# Designing a nanobody against a Brevibacterium AraC-type domain protein

The starting design is a 123-residue nanobody (VHH) that rests all three CDR loops on the strands and loops of its target, an AraC-type arabinose-binding/dimerisation domain-containing protein from Brevibacterium. Every complex here is a model, and every outcome a prediction rather than a measurement.

Target sequence: MPTPQIVADTSELEVPPRMSGSAWQLTPPERDLDANIITLPAADEIRAHTGPDLDVLIHVLSGSGTLETAADTLDLSPGLIVWLPRRSTRRFLAGPSGLTYFSVHQRKPGLSIGSRPPLRT

Starting nanobody: EVQLVESGGGLVKPGGSLRLSCAASGFTISYYDMAWFRQAPGKEREFVSAIAFYGDTYYADSVKGRFTISRDNAKNSLYLQMNSLRAEDTAVYYCAADPAGHYDIDEKDFDVWGQGTLVTVSS

Predicted starting complex, target first:
């Protein structure tokens, strides 16, 4: 039976220079959340896209950047929590010192990869 | 400007091995779920394997244990190591990318596709 445990200390997170992508992932095998710490080096970008059919919360840990949405461009700075509604459009652009944020969303229980993707809704 | 280019396809005998490569340009693959799909003549395109942006890997039951997906973020490239090939693995193999944050593998969400590379396993 899983018990509460410390899974990361973000004040001690080490991100290699020029690293991009997931610097940390929540790993306990029995979980209903997926979480990552995402890092973008200076001026790098996650291109404009439509997000998944689930809500995502992000929490900016360090650096700066912008989040372009369908309505606005939001300035990102440490401490901000941003709600990303399901199927919303977004583009991330890291600032001159990069951008690192925590991301959490619902894990889809029963997700498996067979000969076809999961059922459509 | 966004592009995926597959290579490494060819003719191989049953039981043989091939390694497919997919080079990405115009975007950084470390933020994307990456996948291989395949389409045999006269059949619907089917899922083969995926690697999530955070590193977890997924395989279709028909290839599990024989194929290994991997990526090299420094080279911005995706790979598929195919071992113990069978005649039914003959298909055009496609590399595809799905922006980070989808967190499921659904063919309709992949928005960047390569041109495909042909793998023929001769019986």
């Amino acid at each position: 039976m899983p018990t509460p445990q410390i899974v990361a200390d973000t004040s001690e997170l080490e991100v290699p220079p020029r690293m991009s992508g997931s610097a940390w992932q929540l790993t306990p095998p029995e979980r209903d959340l997926d979480a990552n710490i995402i890092t973008l080096p200076a001026a790098d970008e996650i291109r404009a896209h439509t997000g998944p059919d689930l809500d995502v919360l992000i929490h900016v840990l360090s650096g700066s950047g912008t989040l372009e949405t369908a309505a606005d461009t939001l300035d990102l700075s440490p401490g901000l929590i941003v709600w990303l509604p399901r199927r919303s459009t977004r583009r991330f652009l890291a600032g001159p010192s990069g951008l690192t944020y925590f991301s959490v969303h619902q894990r889809k229980p029963g997700l498996s990869i067979g000969s076809r993707p999961p059922l459509r809704t | 400007e966004v592009q995926l280019v597959e290579s490494g396809g060819g003719l191989v005998k049953p039981g043989g091995s091939l390694r497919l490569s997919c080079a990405a340009s115009g975007f950084t693959i470390s933020y994307y779920d990456m996948a291989w799909f395949r389409q045999a003549p006269g059949k619907e395109r089917e899922f083969v394997s995926a690697i999530a942006f955070y590193g977890d890997t997924y395989y279709a039951d028909s290839v599990k244990g024989r194929f290994t997906i991997s990526r090299d973020n420094a080279k911005n490239s995706l790979y598929l190591q195919m071992n113990s090939l069978r005649a039914e693995d003959t298909a055009v193999y496609y590399c595809a990318a799905d922006p980070a944050g989808h967190y499921d593998i659904d063919e309709k969400d992949f928005d960047v596709w390569g041109q495909g590379t042909l793998v023929t396993v001769s019986s």

Numbering is sequential along each chain, not by an antibody scheme. Target residues are marked as such; all others are the nanobody's.

In CDR1, Y31 lies against target S20, G21, L40, D44 and I46. Both Y31 and T28 hydrogen-bond to target D44, and S30 to target S20. In CDR2, F53 covers target S22, N36 and I38, while Y54 meets target Q25 and N36. In CDR3, P99, H102 and Y103 touch target H49, P52 and H105, respectively. Framework V2 leans on target R47. Each variant is made from, and compared with, the best design so far, called the parent.

Problem 1. What does Y31W in CDR1 do? Solution. The variant ranks far worse, and the parent stays. Tyrosine fits among target S20, G21, L40 and I46 and bonds to target D44, whereas tryptophan yields no reliable placement of the nanobody. The larger ring, lacking the hydroxyl, probably suits this site poorly.

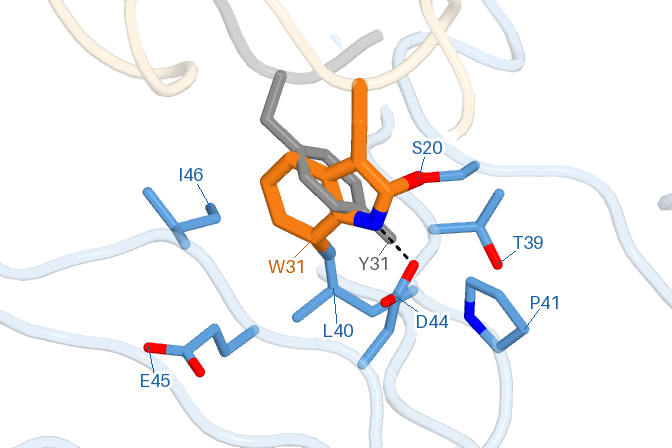
Y31W near target S20, L40, D44 and I46, with the old side chain gray, the new one orange and target residues blue. Only one of the repeated predictions is pictured each time, with dashes for its possible hydrogen bonds; only those that persist from model to model count as bonds in the text.

Problem 2. How does T28Y/Y54E/G101F, spanning all three CDRs, fare? Solution. The modelled interface deteriorates sharply. In the parent, T28 bonds to target D44, Y54 meets target Q25 and N36, and G101 has no lasting contact. The variant cannot be positioned with confidence. Added bulk or charge could be responsible, but no mutation can be singled out.

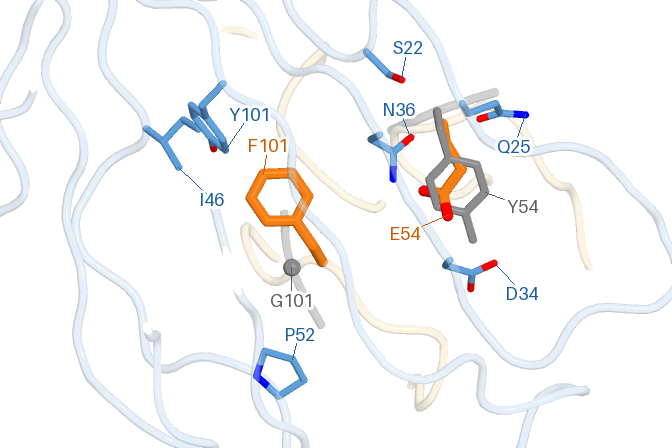
Y54E and G101F with target residues including Q25, N36 and P52.

Problem 3. What follows from G101S in CDR3? Solution. It ranks better and becomes the parent. Neither glycine nor serine touches the target consistently, but the nanobody repositions: Y58 and I105 reach target L111, and the nanobody's D111 forms a salt bridge with target R47. Serine is less flexible than glycine and may act through the loop's shape.

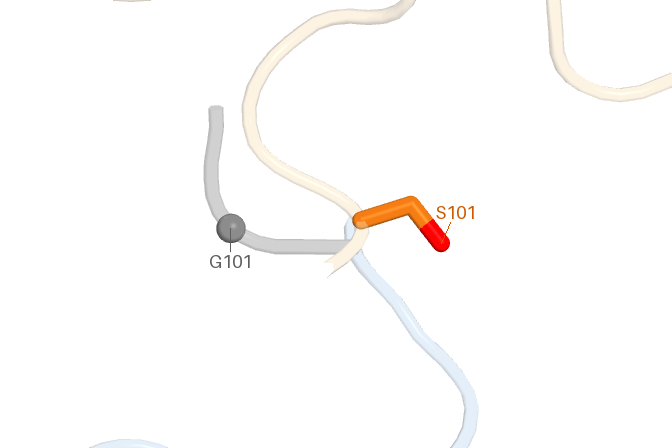
G101S, with the old binder overlaid on the new pose and no target residue near enough to draw.

Problem 4. How does F53M in CDR2 compare? Solution. This variant ranks worse. Phenylalanine covers target S22, N36 and I38; methionine keeps only the last. The nanobody moves, and D111 loses its salt bridge to target R47. A flat ring likely covers this surface better than a flexible chain.

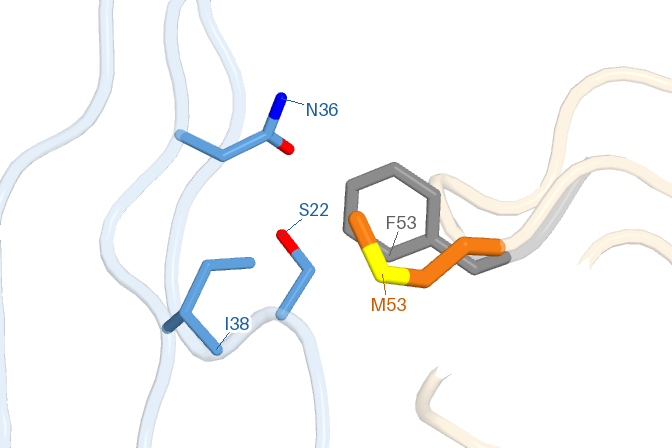
F53M beside target S22, N36 and I38.

Problem 5. What happens with Y31H in CDR1? Solution. The modelled interface deteriorates. Histidine keeps most of tyrosine's neighbours and the hydrogen bond to target D44, adding one to target S20 as the pose adjusts. These contacts do not explain the decline, though the smaller ring may fill the site less well.

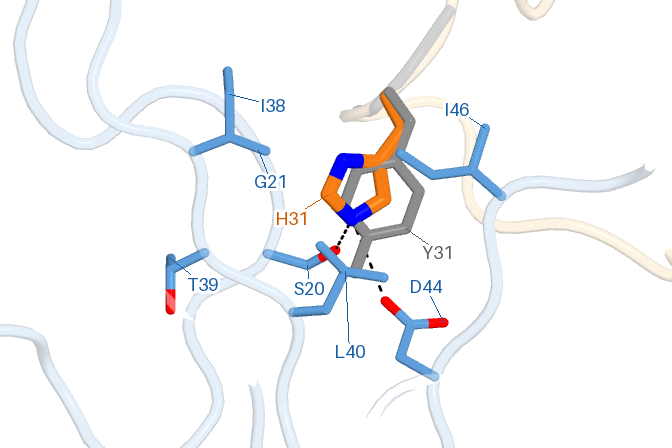
Y31H among target S20, G21, L40, D44 and I46.

Problem 6. Where does Y32D in CDR1 rank? Solution. It ranks better and is carried forward with G101S. Tyrosine's hydrogen bond to the backbone of target R47 gives way to a salt bridge with that arginine. In the altered pose, P99 also meets target R47, while S30 loses its bond to the backbone of target S20. Pairing opposite charges plausibly outweighs that loss.

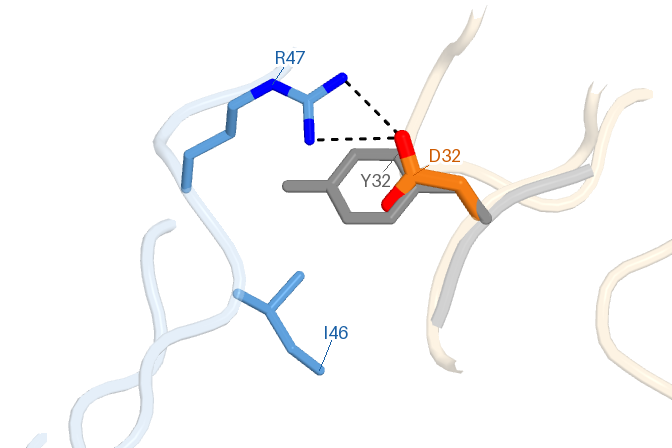
Y32D beside target I46 and R47.

Problem 7. What is the effect of P99D in CDR3? Solution. The design ranks worse. Proline rests against target R47 and H49. With the nanobody displaced, aspartate keeps those neighbours, reaches target I46, forms a salt bridge with the arginine, and hydrogen-bonds to its backbone and to the histidine. The contacts alone do not account for the result; proline's ring may hold CDR3 in a useful shape.

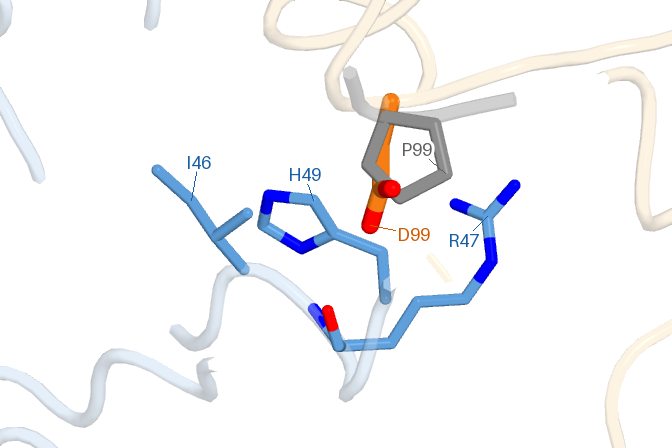
P99D with target I46, R47 and H49.

Problem 8. How does Y103F in CDR3 fare? Solution. The ranking is about unchanged, and the parent stays. Y103 by now lies against target L54, while phenylalanine finds no regular partner. The pose changes and I105 leaves target L111, suggesting that these contacts contribute little.

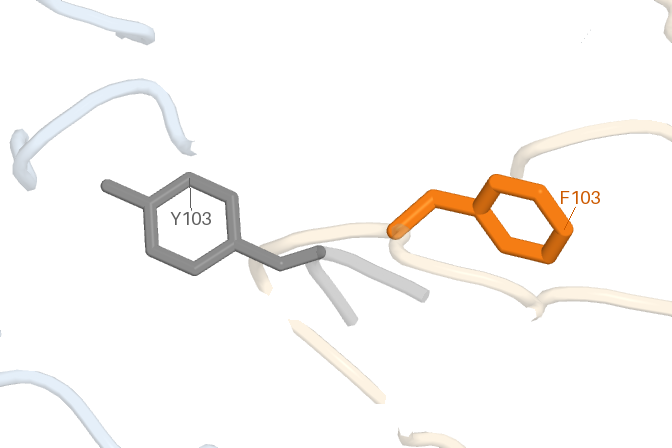
Y103F, with the old binder superimposed on the new pose and no target residue within drawing range.

Problem 9. What about Y103T at the same position? Solution. The modelled interface holds roughly level, and the mutation is not kept. Threonine touches target K108 in place of target L54, so an aromatic ring appears dispensable here.

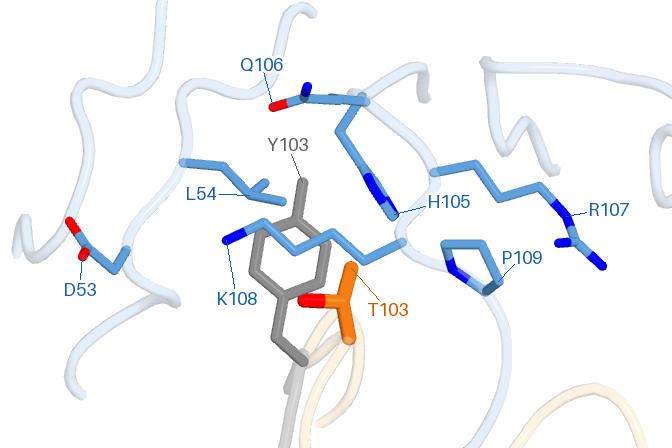
Y103T near target L54, H105 and K108.

Problem 10. What does Y31S/P99Q/H102L do across CDR1 and CDR3? Solution. It ranks far worse. The parent has Y31 bonded to target D44, P99 against target R47 and H49, and H102 grazing target P52 and L111. No dependable arrangement emerges for the variant. Losing the tyrosine and proline rings is a plausible cause, but the mutations' effects cannot be separated here.

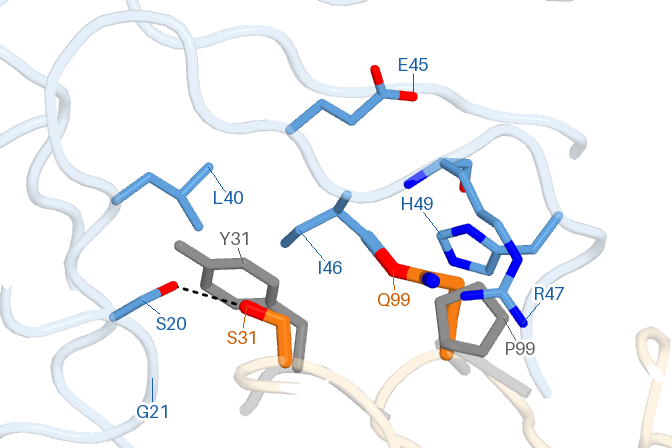
Y31S and P99Q with target S20, L40, I46, R47 and H49.

Problem 11. How does Y58W/Y103N/D104S, in CDR2 and CDR3, compare? Solution. The modelled interface improves, and all three mutations join the parent. W58 keeps tyrosine's contact with target L111, N103 exchanges target L54 for target K108, and S104 drops aspartate's faint touch on target S112. S101 now hydrogen-bonds to target K108, including through a backbone bond. These bonds or the broader ring at 58 may help, but no mutation earns the credit alone.

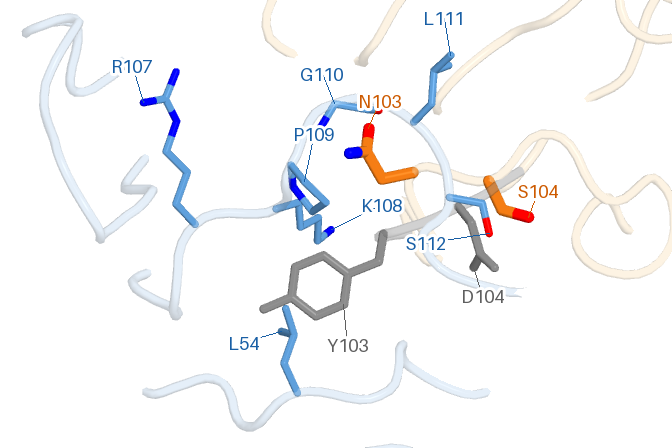
Y103N and D104S near target L54, K108, L111 and S112.

Problem 12. What results from P99Q alone in CDR3? Solution. The variant ranks far worse. Glutamine retains proline's contacts with target R47 and H49, adds target I46, and hydrogen-bonds to the arginine. As with aspartate, extra contacts accompany a poorer result, which suggests that proline's backbone constraint matters.

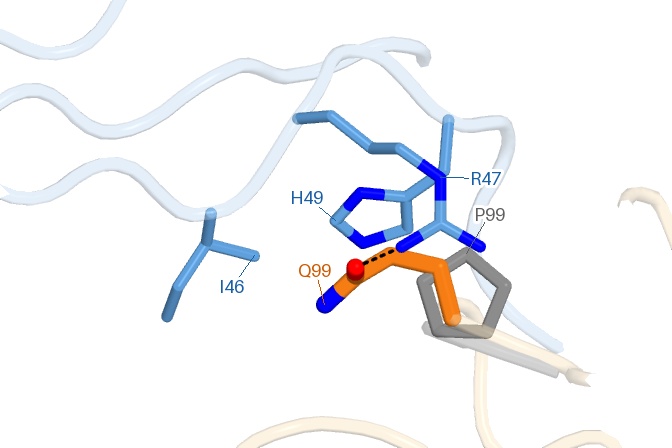
P99Q beside target I46, R47 and H49.

Problem 13. Where does W58E/S101A/N103G, in CDR2 and CDR3, rank? Solution. It ranks about even with the parent, which is retained. E58 leaves target L111 to lie against target R116 and bond to the backbone of target G114. A101 loses the bonds to target K108, and G103 leaves that lysine to brush target G110 through I113 and R116. In the new pose, I105 also meets target R116. The gains may offset the losses.

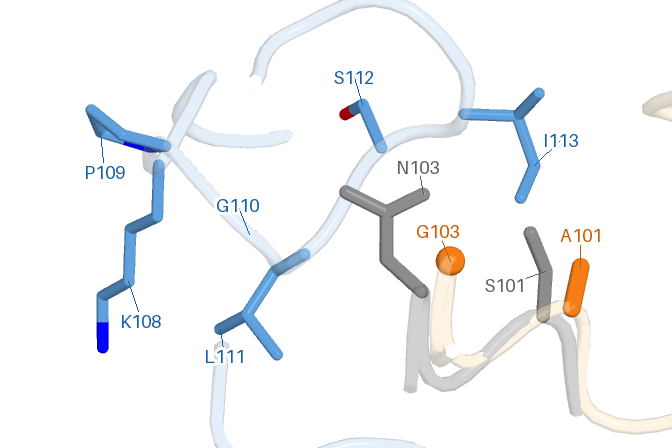
N103G and S101A along target K108 through I113.

Problem 14. What happens with S30T/Y54Q/W58H in CDR1 and CDR2? Solution. The modelled interface deteriorates greatly. T30 still touches target S20 but lacks serine's hydrogen bond, Q54 stays on target Q25, and H58 loses target L111. As the nanobody moves, D56 gains a bond to target Q25, but T28 loses its bond to target D44, Y31 leaves target I38, and A100 leaves target H49. The damage is widespread and cannot be assigned to one mutation.

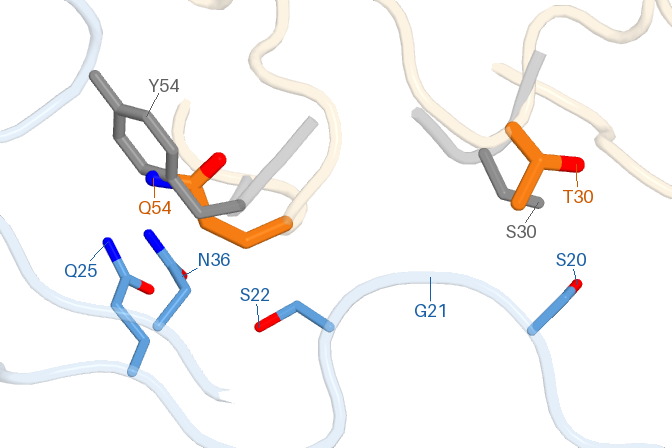
Y54Q and S30T with target S20, S22, Q25 and N36.

Problem 15. How does P99D in CDR3 fare in the current parent? Solution. Here it ranks far worse. Aspartate lies against target R47 and H49 as proline does, but the pose changes, and S101 and N103 both lose target K108. This fits the idea that proline positions the rest of the loop.

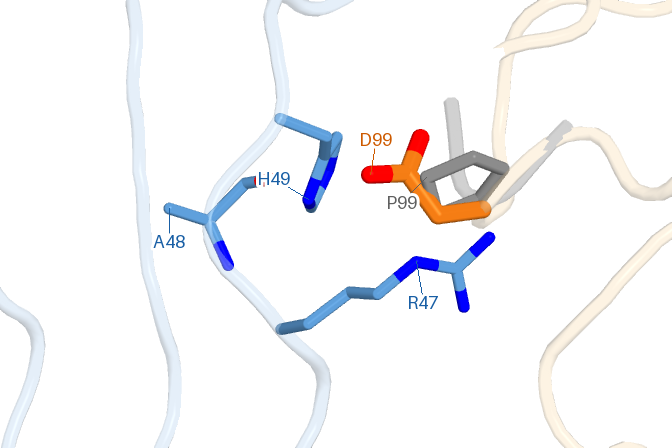
P99D next to target R47, A48 and H49.

Problem 16. What is the effect of Y31F in CDR1? Solution. The modelled interface deteriorates steeply. Phenylalanine keeps most of tyrosine's packing and adds target T39, but loses target D44, having no hydroxyl to bond with it. S101 also loses a bond to target K108. Together with the histidine and tryptophan results, this suggests that the site needs both tyrosine's shape and its hydrogen bond.

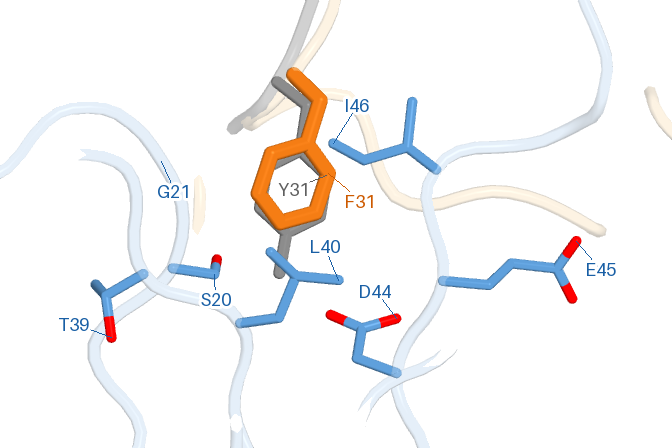
Y31F among target S20, T39, L40, D44 and I46.

The best design is variant 11, carrying Y32D/Y58W/G101S/Y103N/D104S. It ranks far better than the start, and its interface is predicted with confidence.

Final nanobody: EVQLVESGGGLVKPGGSLRLSCAASGFTISYDDMAWFRQAPGKEREFVSAIAFYGDTWYADSVKGRFTISRDNAKNSLYLQMNSLRAEDTAVYYCAADPASHNSIDEKDFDVWGQGTLVTVSS

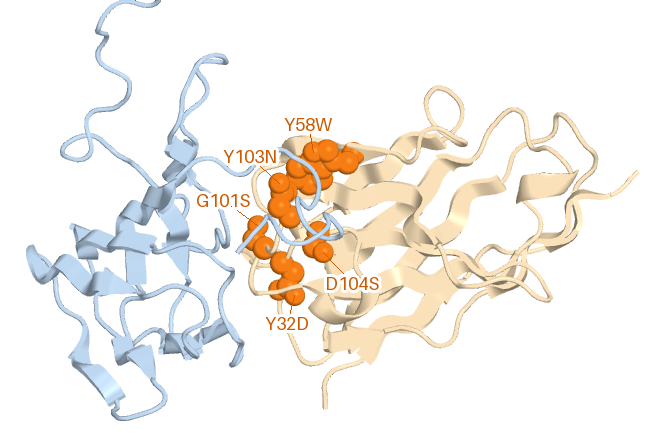
The whole final complex, with the target pale blue, the binder pale orange and side chains that differ from the start as orange spheres.

The predictions favor a binder anchored by tyrosine at 31, with its ring among target S20, G21, I38, L40 and I46 and a hydrogen bond to target D44. Small hydroxyl side chains at 28 and 30 add bonds to target D44 and S20. Acidic residues at 32 and 111 suit target R47, phenylalanine at 53 suits the surface around target N36 and I38, and proline at 99 appears to organize CDR3 beside target H49.

Serine is favored over glycine at 101. Its bonds to target K108, together with a large aromatic at 58 against target L111, make one workable arrangement, although another reaching target R116 ranks similarly. Position 103 tolerates varied side chains. The models argue against replacing Y31, exchanging the ring at 53 for methionine, or trading P99 for a polar residue, even one that makes new hydrogen bonds.